Biochemist: The target is an acyl carrier protein from Lachnospiraceae, or possibly one domain of it: MNNIEMKIRTIIERHMPSPGIEVIIGDDTDLVEDLGFDSISFFSLLLDLEQEFGISFLCFEIESLVFKNIIKMVKDKMQK
The starting binder is a nanobody: DVQLVESGGGLVQPGGSLRLSCAYSGSGYIILSVDWYRQAPGKERELVAGISIDLSLRADSTNYADSVKGRFTISRDSAKNTVYLQMNSLKPEDTAVYYCNAVALGRRGSDDYWGQGTQVTVSS

Structure prediction before any mutation:
């Protein structure tokens, strides 16, 4: 997959509550139910995504907890 | 599912103060925003105050109905999973059932959830 997806995977892994556990992040992986994110870790992730890619999210634009949709959200904001 | 429980209502004299609490609980969700609404008998439910995440400001964003600006303050304590509505300088027209409404993001997207309400009565 492309450089953007790899960067997003790295950032997600950095914010996971169980560091050092080998985890397979697939297209349909849910950050809360599958990876154990809570509100603090999820919003910290979003802030790091904004910083890494030079983008900004509005509250209504945060539509999904699922990996493939997070990639789409980042790519959509980068094209603006 | 997300569950919301309001508390802190009661009877107070005009000019008095109350603090309402909205405690939210559940799993598999992220809370995006919490609003307070009120409904007096025979009237439509109306927005009072809201609080939401504003990532561009790296802080909460708040809004208020004109009728409560300067008197009511909404705040959030994320560690306690609770949103507060501090109500000062209460007037008889503030008498209503107060409800909290949360927008929560889960696996299937976002949806809103309502509490059961708490009665606020300002004696005339």
């Amino acid at each position: 997959m492309n450089n953007i997806e790899m960067k997003i995977r790295t950032i997600i892994e950095r914010h996971m509550p169980s560091p050092g556990i080998e985890v397979i992040i697939g297209d349909d992986t849910d950050l809360v139910e599958d990876l154990g994110f809570d509100s603090i870790s999820f919003f910290s992730l979003l802030l790091d995504l904004e910083q890494e890619f030079g983008i900004s999210f509005l509250c209504f634009e945060i539509e999904s907890l699922v990996f493939k949709n997070i990639i789409k959200m980042v790519k959509d904001k980068m094209q603006k | 599912d997300v569950q919301l429980v309001e508390s802190g209502g009661g009877l107070v004299q005009p000019g008095g103060s109350l603090r309402l609490s909205c405690a939210y609980s559940g799993s598999g969700y992220i809370i995006l925003s919490v609003d307070w609404y009120r409904q007096a008998p025979g009237k439509e439910r109306e927005l009072v105050a809201g609080i939401s995440i504003d990532l561009s400001l790296r802080a909460d964003s708040t809004n208020y109905a004109d009728s409560v600006k300067g008197r009511f303050t909404i705040s959030r304590d994320s560690a306690k999973n609770t949103v507060y509505l501090q109500m000062n300088s209460l007037k008889p027209e503030d008498t209503a059932v107060y409800y909290c409404n949360a927008v929560a993001l889960g696996r299937r997207g976002s949806d809103d959830y309502w509490g059961q309400g708490t009665q606020v009565t300002v004696s005339s």
Where do they meet?

Structural biologist: On a hydrophobic patch of the target that includes F42, F43, L46, L47 and L65, bordered by acidic residues such as D30, E33 and D34. All three of the binder's CDR loops reach it. Numbering is sequential along each chain, not by an antibody scheme. Every structure and change in binding here is computed, not measured.

Biochemist: Each step alters the incumbent, the best design so far. The binder's L105, in CDR3, rests against target F42 and I62 through L65. What's the predicted effect of L105I on binding?

Structural biologist: Strongly negative. The model no longer places the binder with confidence. The two residues are the same size, so shape presumably matters.

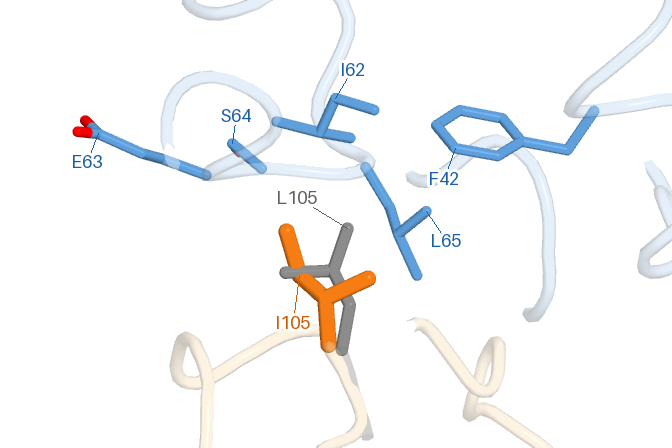
L105I laid onto the earlier pose near target F42 and I62 through L65, with the old side chain gray, the new orange and target residues blue. In every panel, a dashed line is a polar contact in that particular model; the description keeps to bonds found in a majority of the models.

Biochemist: The binder's G28, in CDR1, grazes target V32, E33 and L65. Does G28M leave predicted affinity intact?

Structural biologist: No, it drops, and the pose becomes uncertain. The loop may need glycine's flexibility or lack room for a side chain.

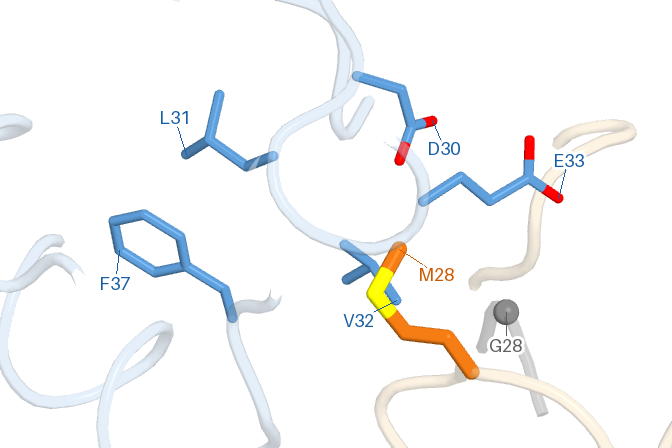
G28M laid onto the earlier pose near target D30, V32 and E33.

Biochemist: Back to the binder's L105, beside target F42 and L65. Is L105H likely to harm binding?

Structural biologist: Yes, likely harmful, with no reliable pose. A polar ring probably suits those greasy neighbors poorly.

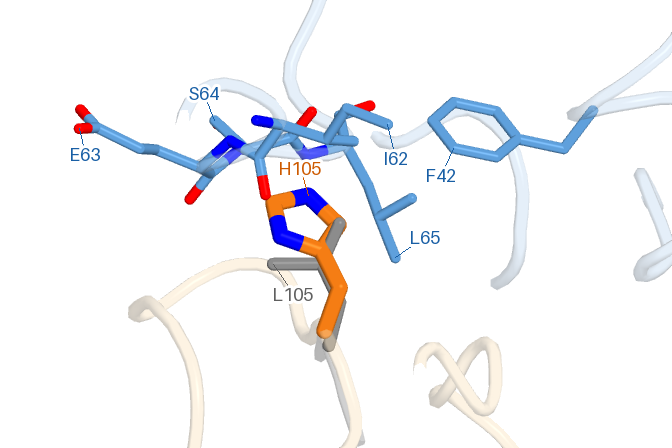
L105H laid onto the earlier pose near target F42, I62 and L65.

Biochemist: The binder's I30, in CDR1, nestles among target V32, D38, S39, F42, F43 and L65. What's the expected effect of I30E?

Structural biologist: Negative, and no dependable pose emerges. Burying a carboxylate among hydrophobic residues, next to target D38, is probably costly.

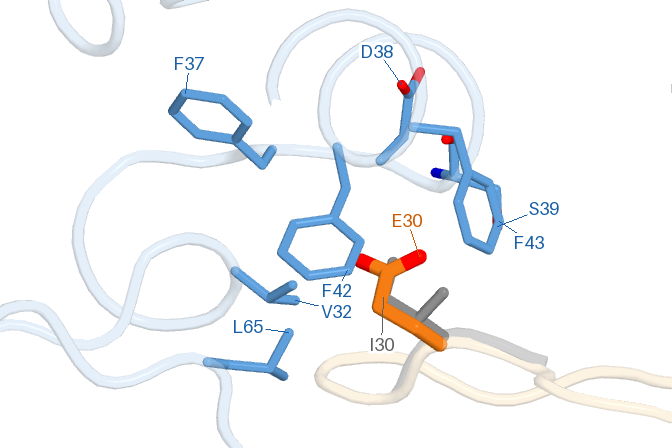
I30E laid onto the earlier pose near target D38, F42 and F43.

Biochemist: The binder's L55, in CDR2, lies against target F43, L46 and L47. Does predicted affinity survive L55F?

Structural biologist: No, it falls sharply, and the placement is unreliable. The rigid ring may be too bulky to fit against that helix.

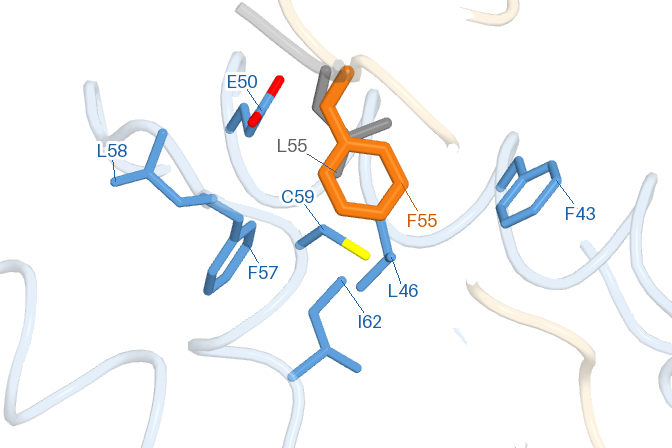
L55F with target F43, L46 and F57.

Biochemist: Is G28W, at the binder glycine skimming target V32, E33 and L65, likely to hurt?

Structural biologist: Yes, binding is predicted to weaken, and the pose is unsettled. As with methionine, crowding or lost flexibility could be responsible.

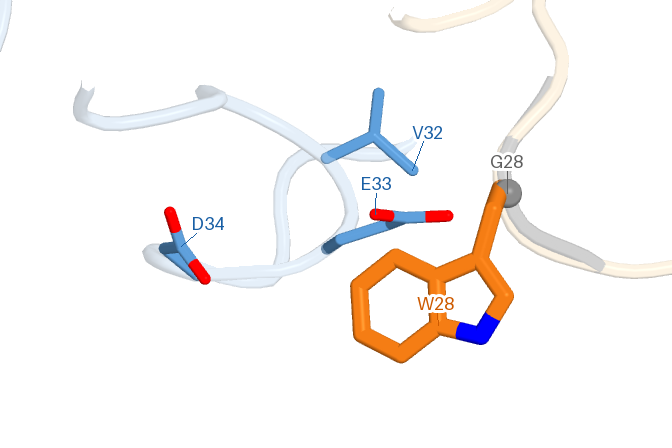
G28W laid onto the earlier pose near target V32, E33 and D34.

Biochemist: The binder's V103, in CDR3, has no consistent target contact. What's the predicted effect of V103R?

Structural biologist: Positive, so this becomes the incumbent. Arginine hydrogen-bonds to the backbone of target C59, F60 and I62 and leans on F60. Its reach and its positive charge, facing an acidic target, could both help.

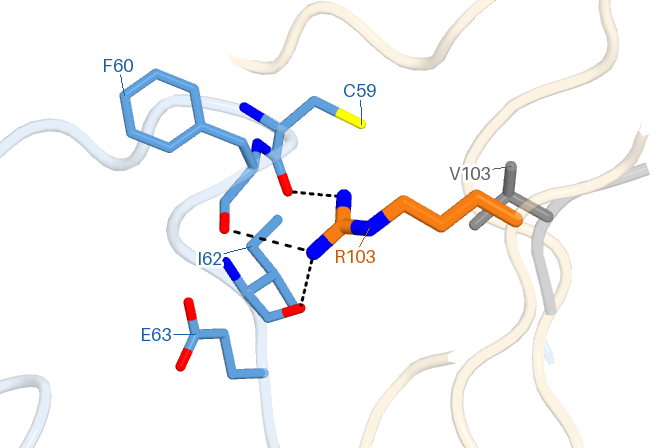
V103R with target C59, F60, I62 and E63.

Biochemist: The binder's L55 now touches target F43, L46, L47 and E50, and its L105 touches F42 and E63 through L65. Does L55S/L105P preserve predicted affinity?

Structural biologist: No, it drops steeply, leaving no trustworthy pose. Serine gives up hydrophobic surface and proline may distort CDR3, but their effects can't be separated.

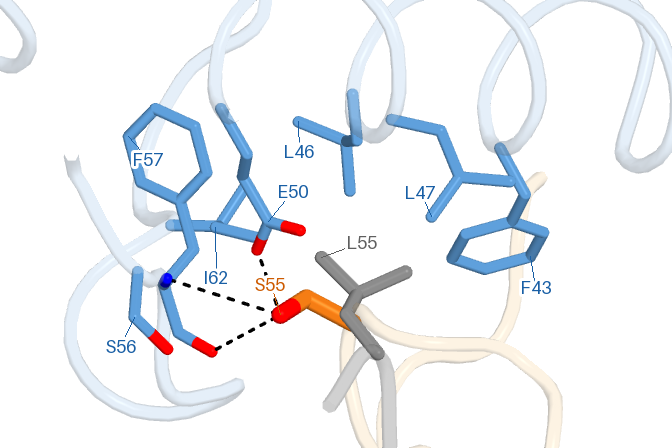
L55S with target F43, L46, L47 and E50.

Biochemist: The binder's V34 has no regular target contact, while its R103 holds the backbone around target F60. Is V34T/R103K likely to be harmful?

Structural biologist: No, likely neutral, and the incumbent stays. Neither new residue makes a lasting contact. That suggests the shared positive charge matters more than arginine's hydrogen bonds, though V34T clouds the comparison.

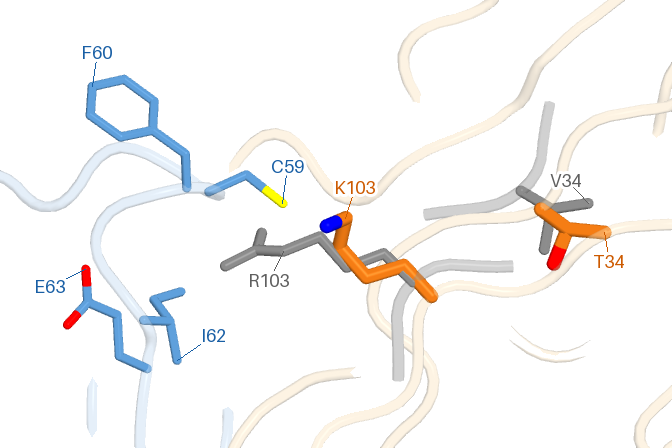
V34T/R103K with target C59, F60, I62 and E63.

Biochemist: The binder's R107, in CDR3, forms salt bridges with target E33 and D34, rests on D30 and hydrogen-bonds to the D28 backbone. What should we expect from R107N?

Structural biologist: A strongly negative prediction. Asparagine only brushes target D30, L65 and V66. The binder's R103 gains a salt bridge and its S110 a hydrogen bond, both to target E63, but these apparently can't replace the lost charge pairs.

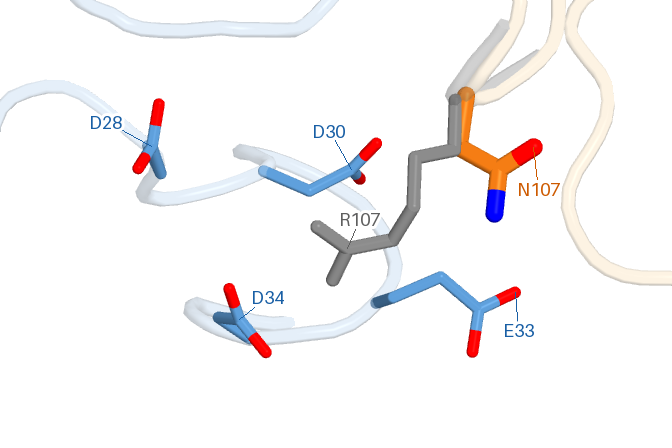
R107N with target D28, D30, E33 and D34.

Biochemist: Take the binder's G28, just reaching target V32, E33 and L65, and its L55, against target F43, L46, L47 and E50. Is predicted affinity intact after G28A/L55A?

Structural biologist: No, it drops. A28 grazes target V32, and A55 makes only glancing contact with target E50, F57 and L58. Lost packing is a plausible cause, but either swap could contribute.

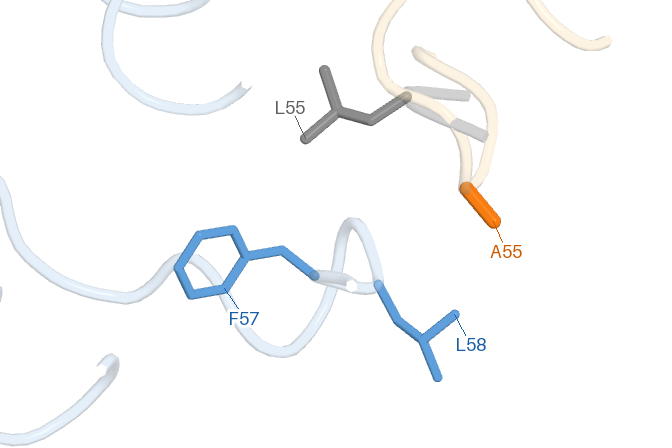
L55A with target F57 and L58, the old binder laid onto the new pose.

Biochemist: Now L55I/R58G, changing that same binder leucine and a CDR2 arginine lying against target L47. Is it likely to do harm?

Structural biologist: No, likely beneficial, and both swaps enter the incumbent. I55 meets target F43, L46, E50 and I62, G58 has no stable contact, and the binder's S56 gains a hydrogen bond to target E50. The loop may settle better, though neither swap can be credited alone.

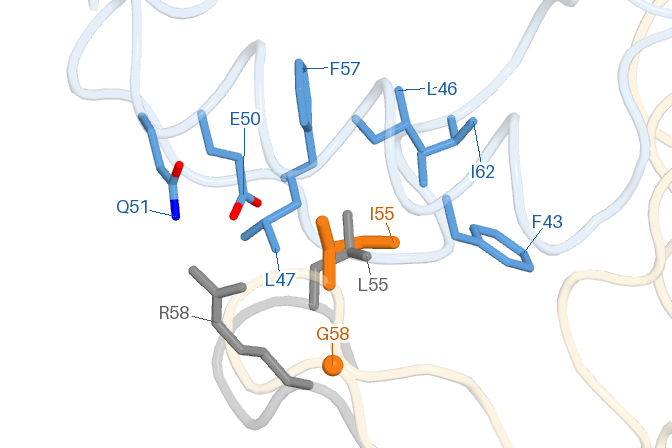
L55I/R58G with target F43, L46, E50 and I62.

Biochemist: The binder's L105 currently contacts target F42 and I62 through L65. What's the predicted effect of L105V?

Structural biologist: Positive, and it is carried forward. Valine keeps only target E63, S64 and L65, while the binder's I55 trades target F43 for F57. The contacts don't explain the gain. A smaller side chain may seat better, but the isoleucine swap was made on a different incumbent, which limits that comparison.

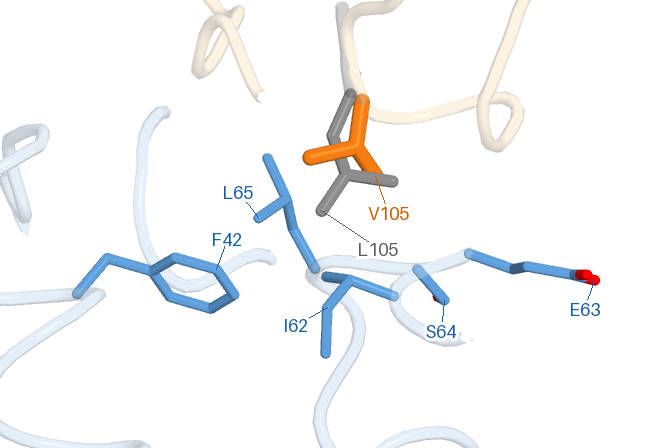
L105V with target F42 and I62 through L65.

Biochemist: The binder's I53, in CDR2, sits against target F43 and C59. Does I53L maintain predicted affinity?

Structural biologist: No, it drops. Leucine keeps target F43 but loses C59, although the binder's I55 picks up target L47. Isoleucine's shape probably bridges its two partners better.

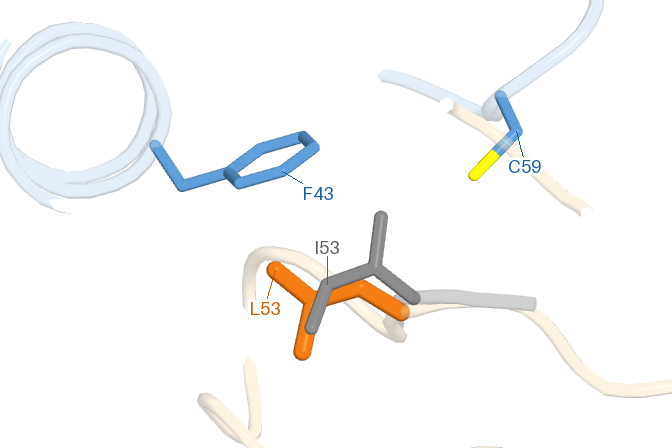
I53L with target F43 and C59.

Biochemist: The binder's Y29, in CDR1, has only a faint contact with target V32. Is Y29G likely to be harmful?

Structural biologist: Yes, likely harmful. Glycine makes no steady contact, and the binder's I30 loses target D38 and L65. Elsewhere, the binder's L32 gains target C59, and its I55 exchanges target F57 for F43 and L47. Tyrosine may brace the loop that positions I30.

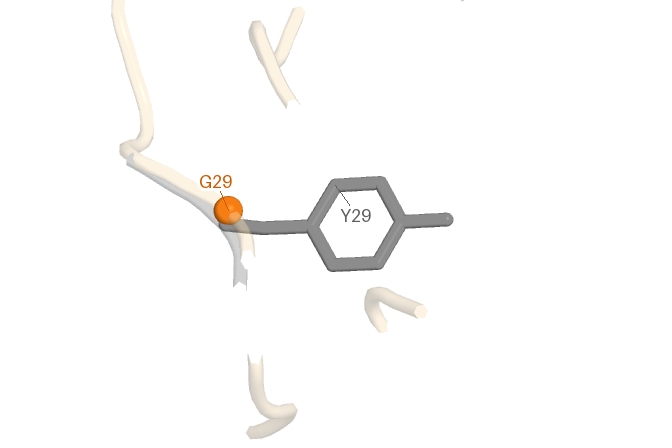
Y29G, with no target residue close enough to be drawn.

Biochemist: The binder's R107 still pairs with target E33 and D34 and rests on D30. What's the expected effect of R107A?

Structural biologist: Negative. Alanine just grazes target D30. As with asparagine, losing the salt bridges is the likely cost.

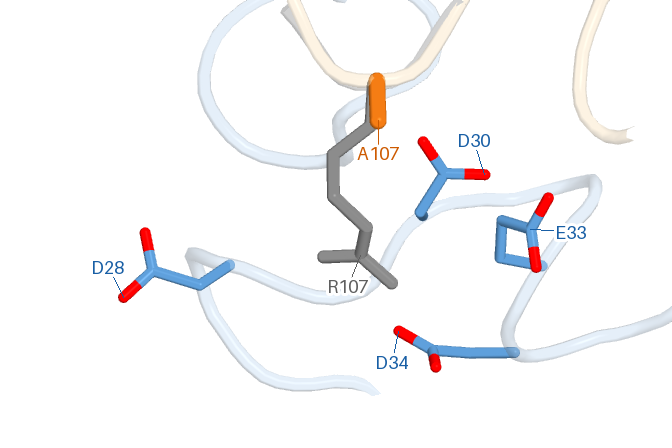
R107A with target D30, E33 and D34.

Biochemist: The binder's I30 remains among target V32, D38, S39, F42, F43 and L65. Does I30M leave predicted affinity intact?

Structural biologist: No, it falls a long way. Methionine loses target V32 and L65 and keeps the rest, while the binder's R107 regains its hydrogen bond to the target's D28 backbone. Hydrophobicity alone seems insufficient, and isoleucine's branched shape may fill this spot better.

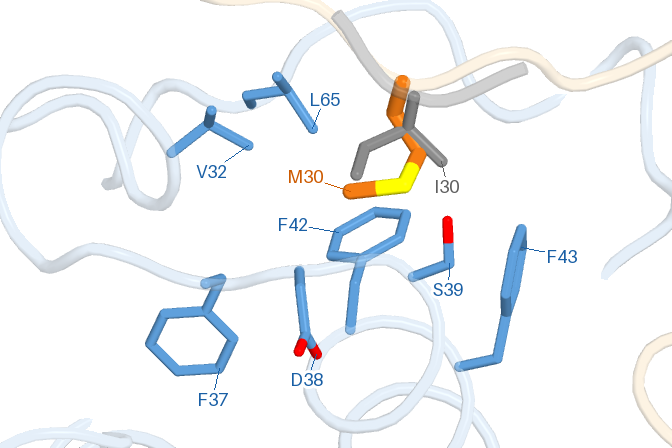
I30M with target V32, F42, F43 and L65.

Biochemist: Which design comes out best?

Structural biologist: The one carrying L55I/R58G/V103R/L105V, which has a confidently modelled interface and is predicted to bind far better than the start: DVQLVESGGGLVQPGGSLRLSCAYSGSGYIILSVDWYRQAPGKERELVAGISIDISLGADSTNYADSVKGRFTISRDSAKNTVYLQMNSLKPEDTAVYYCNARAVGRRGSDDYWGQGTQVTVSS

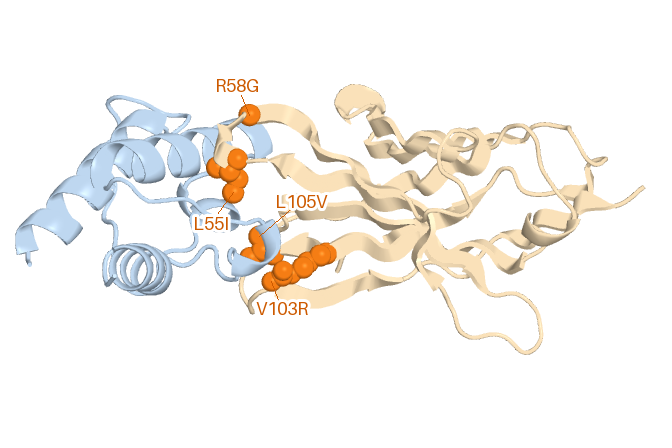
The final complex, with the target pale blue, the binder pale orange and side chains that differ from the start as orange spheres.

Biochemist: What does this target want from a binder?

Structural biologist: The predictions favor a closely fitted aliphatic core. The binder's I30 covers target V32, F42, F43 and L65, and its L32 and I53 also lean on F43. Its I55, tested only with G58, lies against target L46, F57 and I62, and its compact V105 meets target E63 through L65.

Around that core, they favor the binder's R107 pairing with target E33 and D34, and a positive residue at binder position 103, where arginine reaches target F60. The binder's S56 adds a hydrogen bond to target E50, and its G28 and Y29 seem worth keeping for the shape of CDR1.

They disfavor bulk at binder positions 28 and 55, an acid at 30, histidine at 105 and loss of the charge at 107. Even swaps as conservative as I30M, I53L and L105I are predicted to weaken binding, so each hydrophobic side chain appears to need the right shape.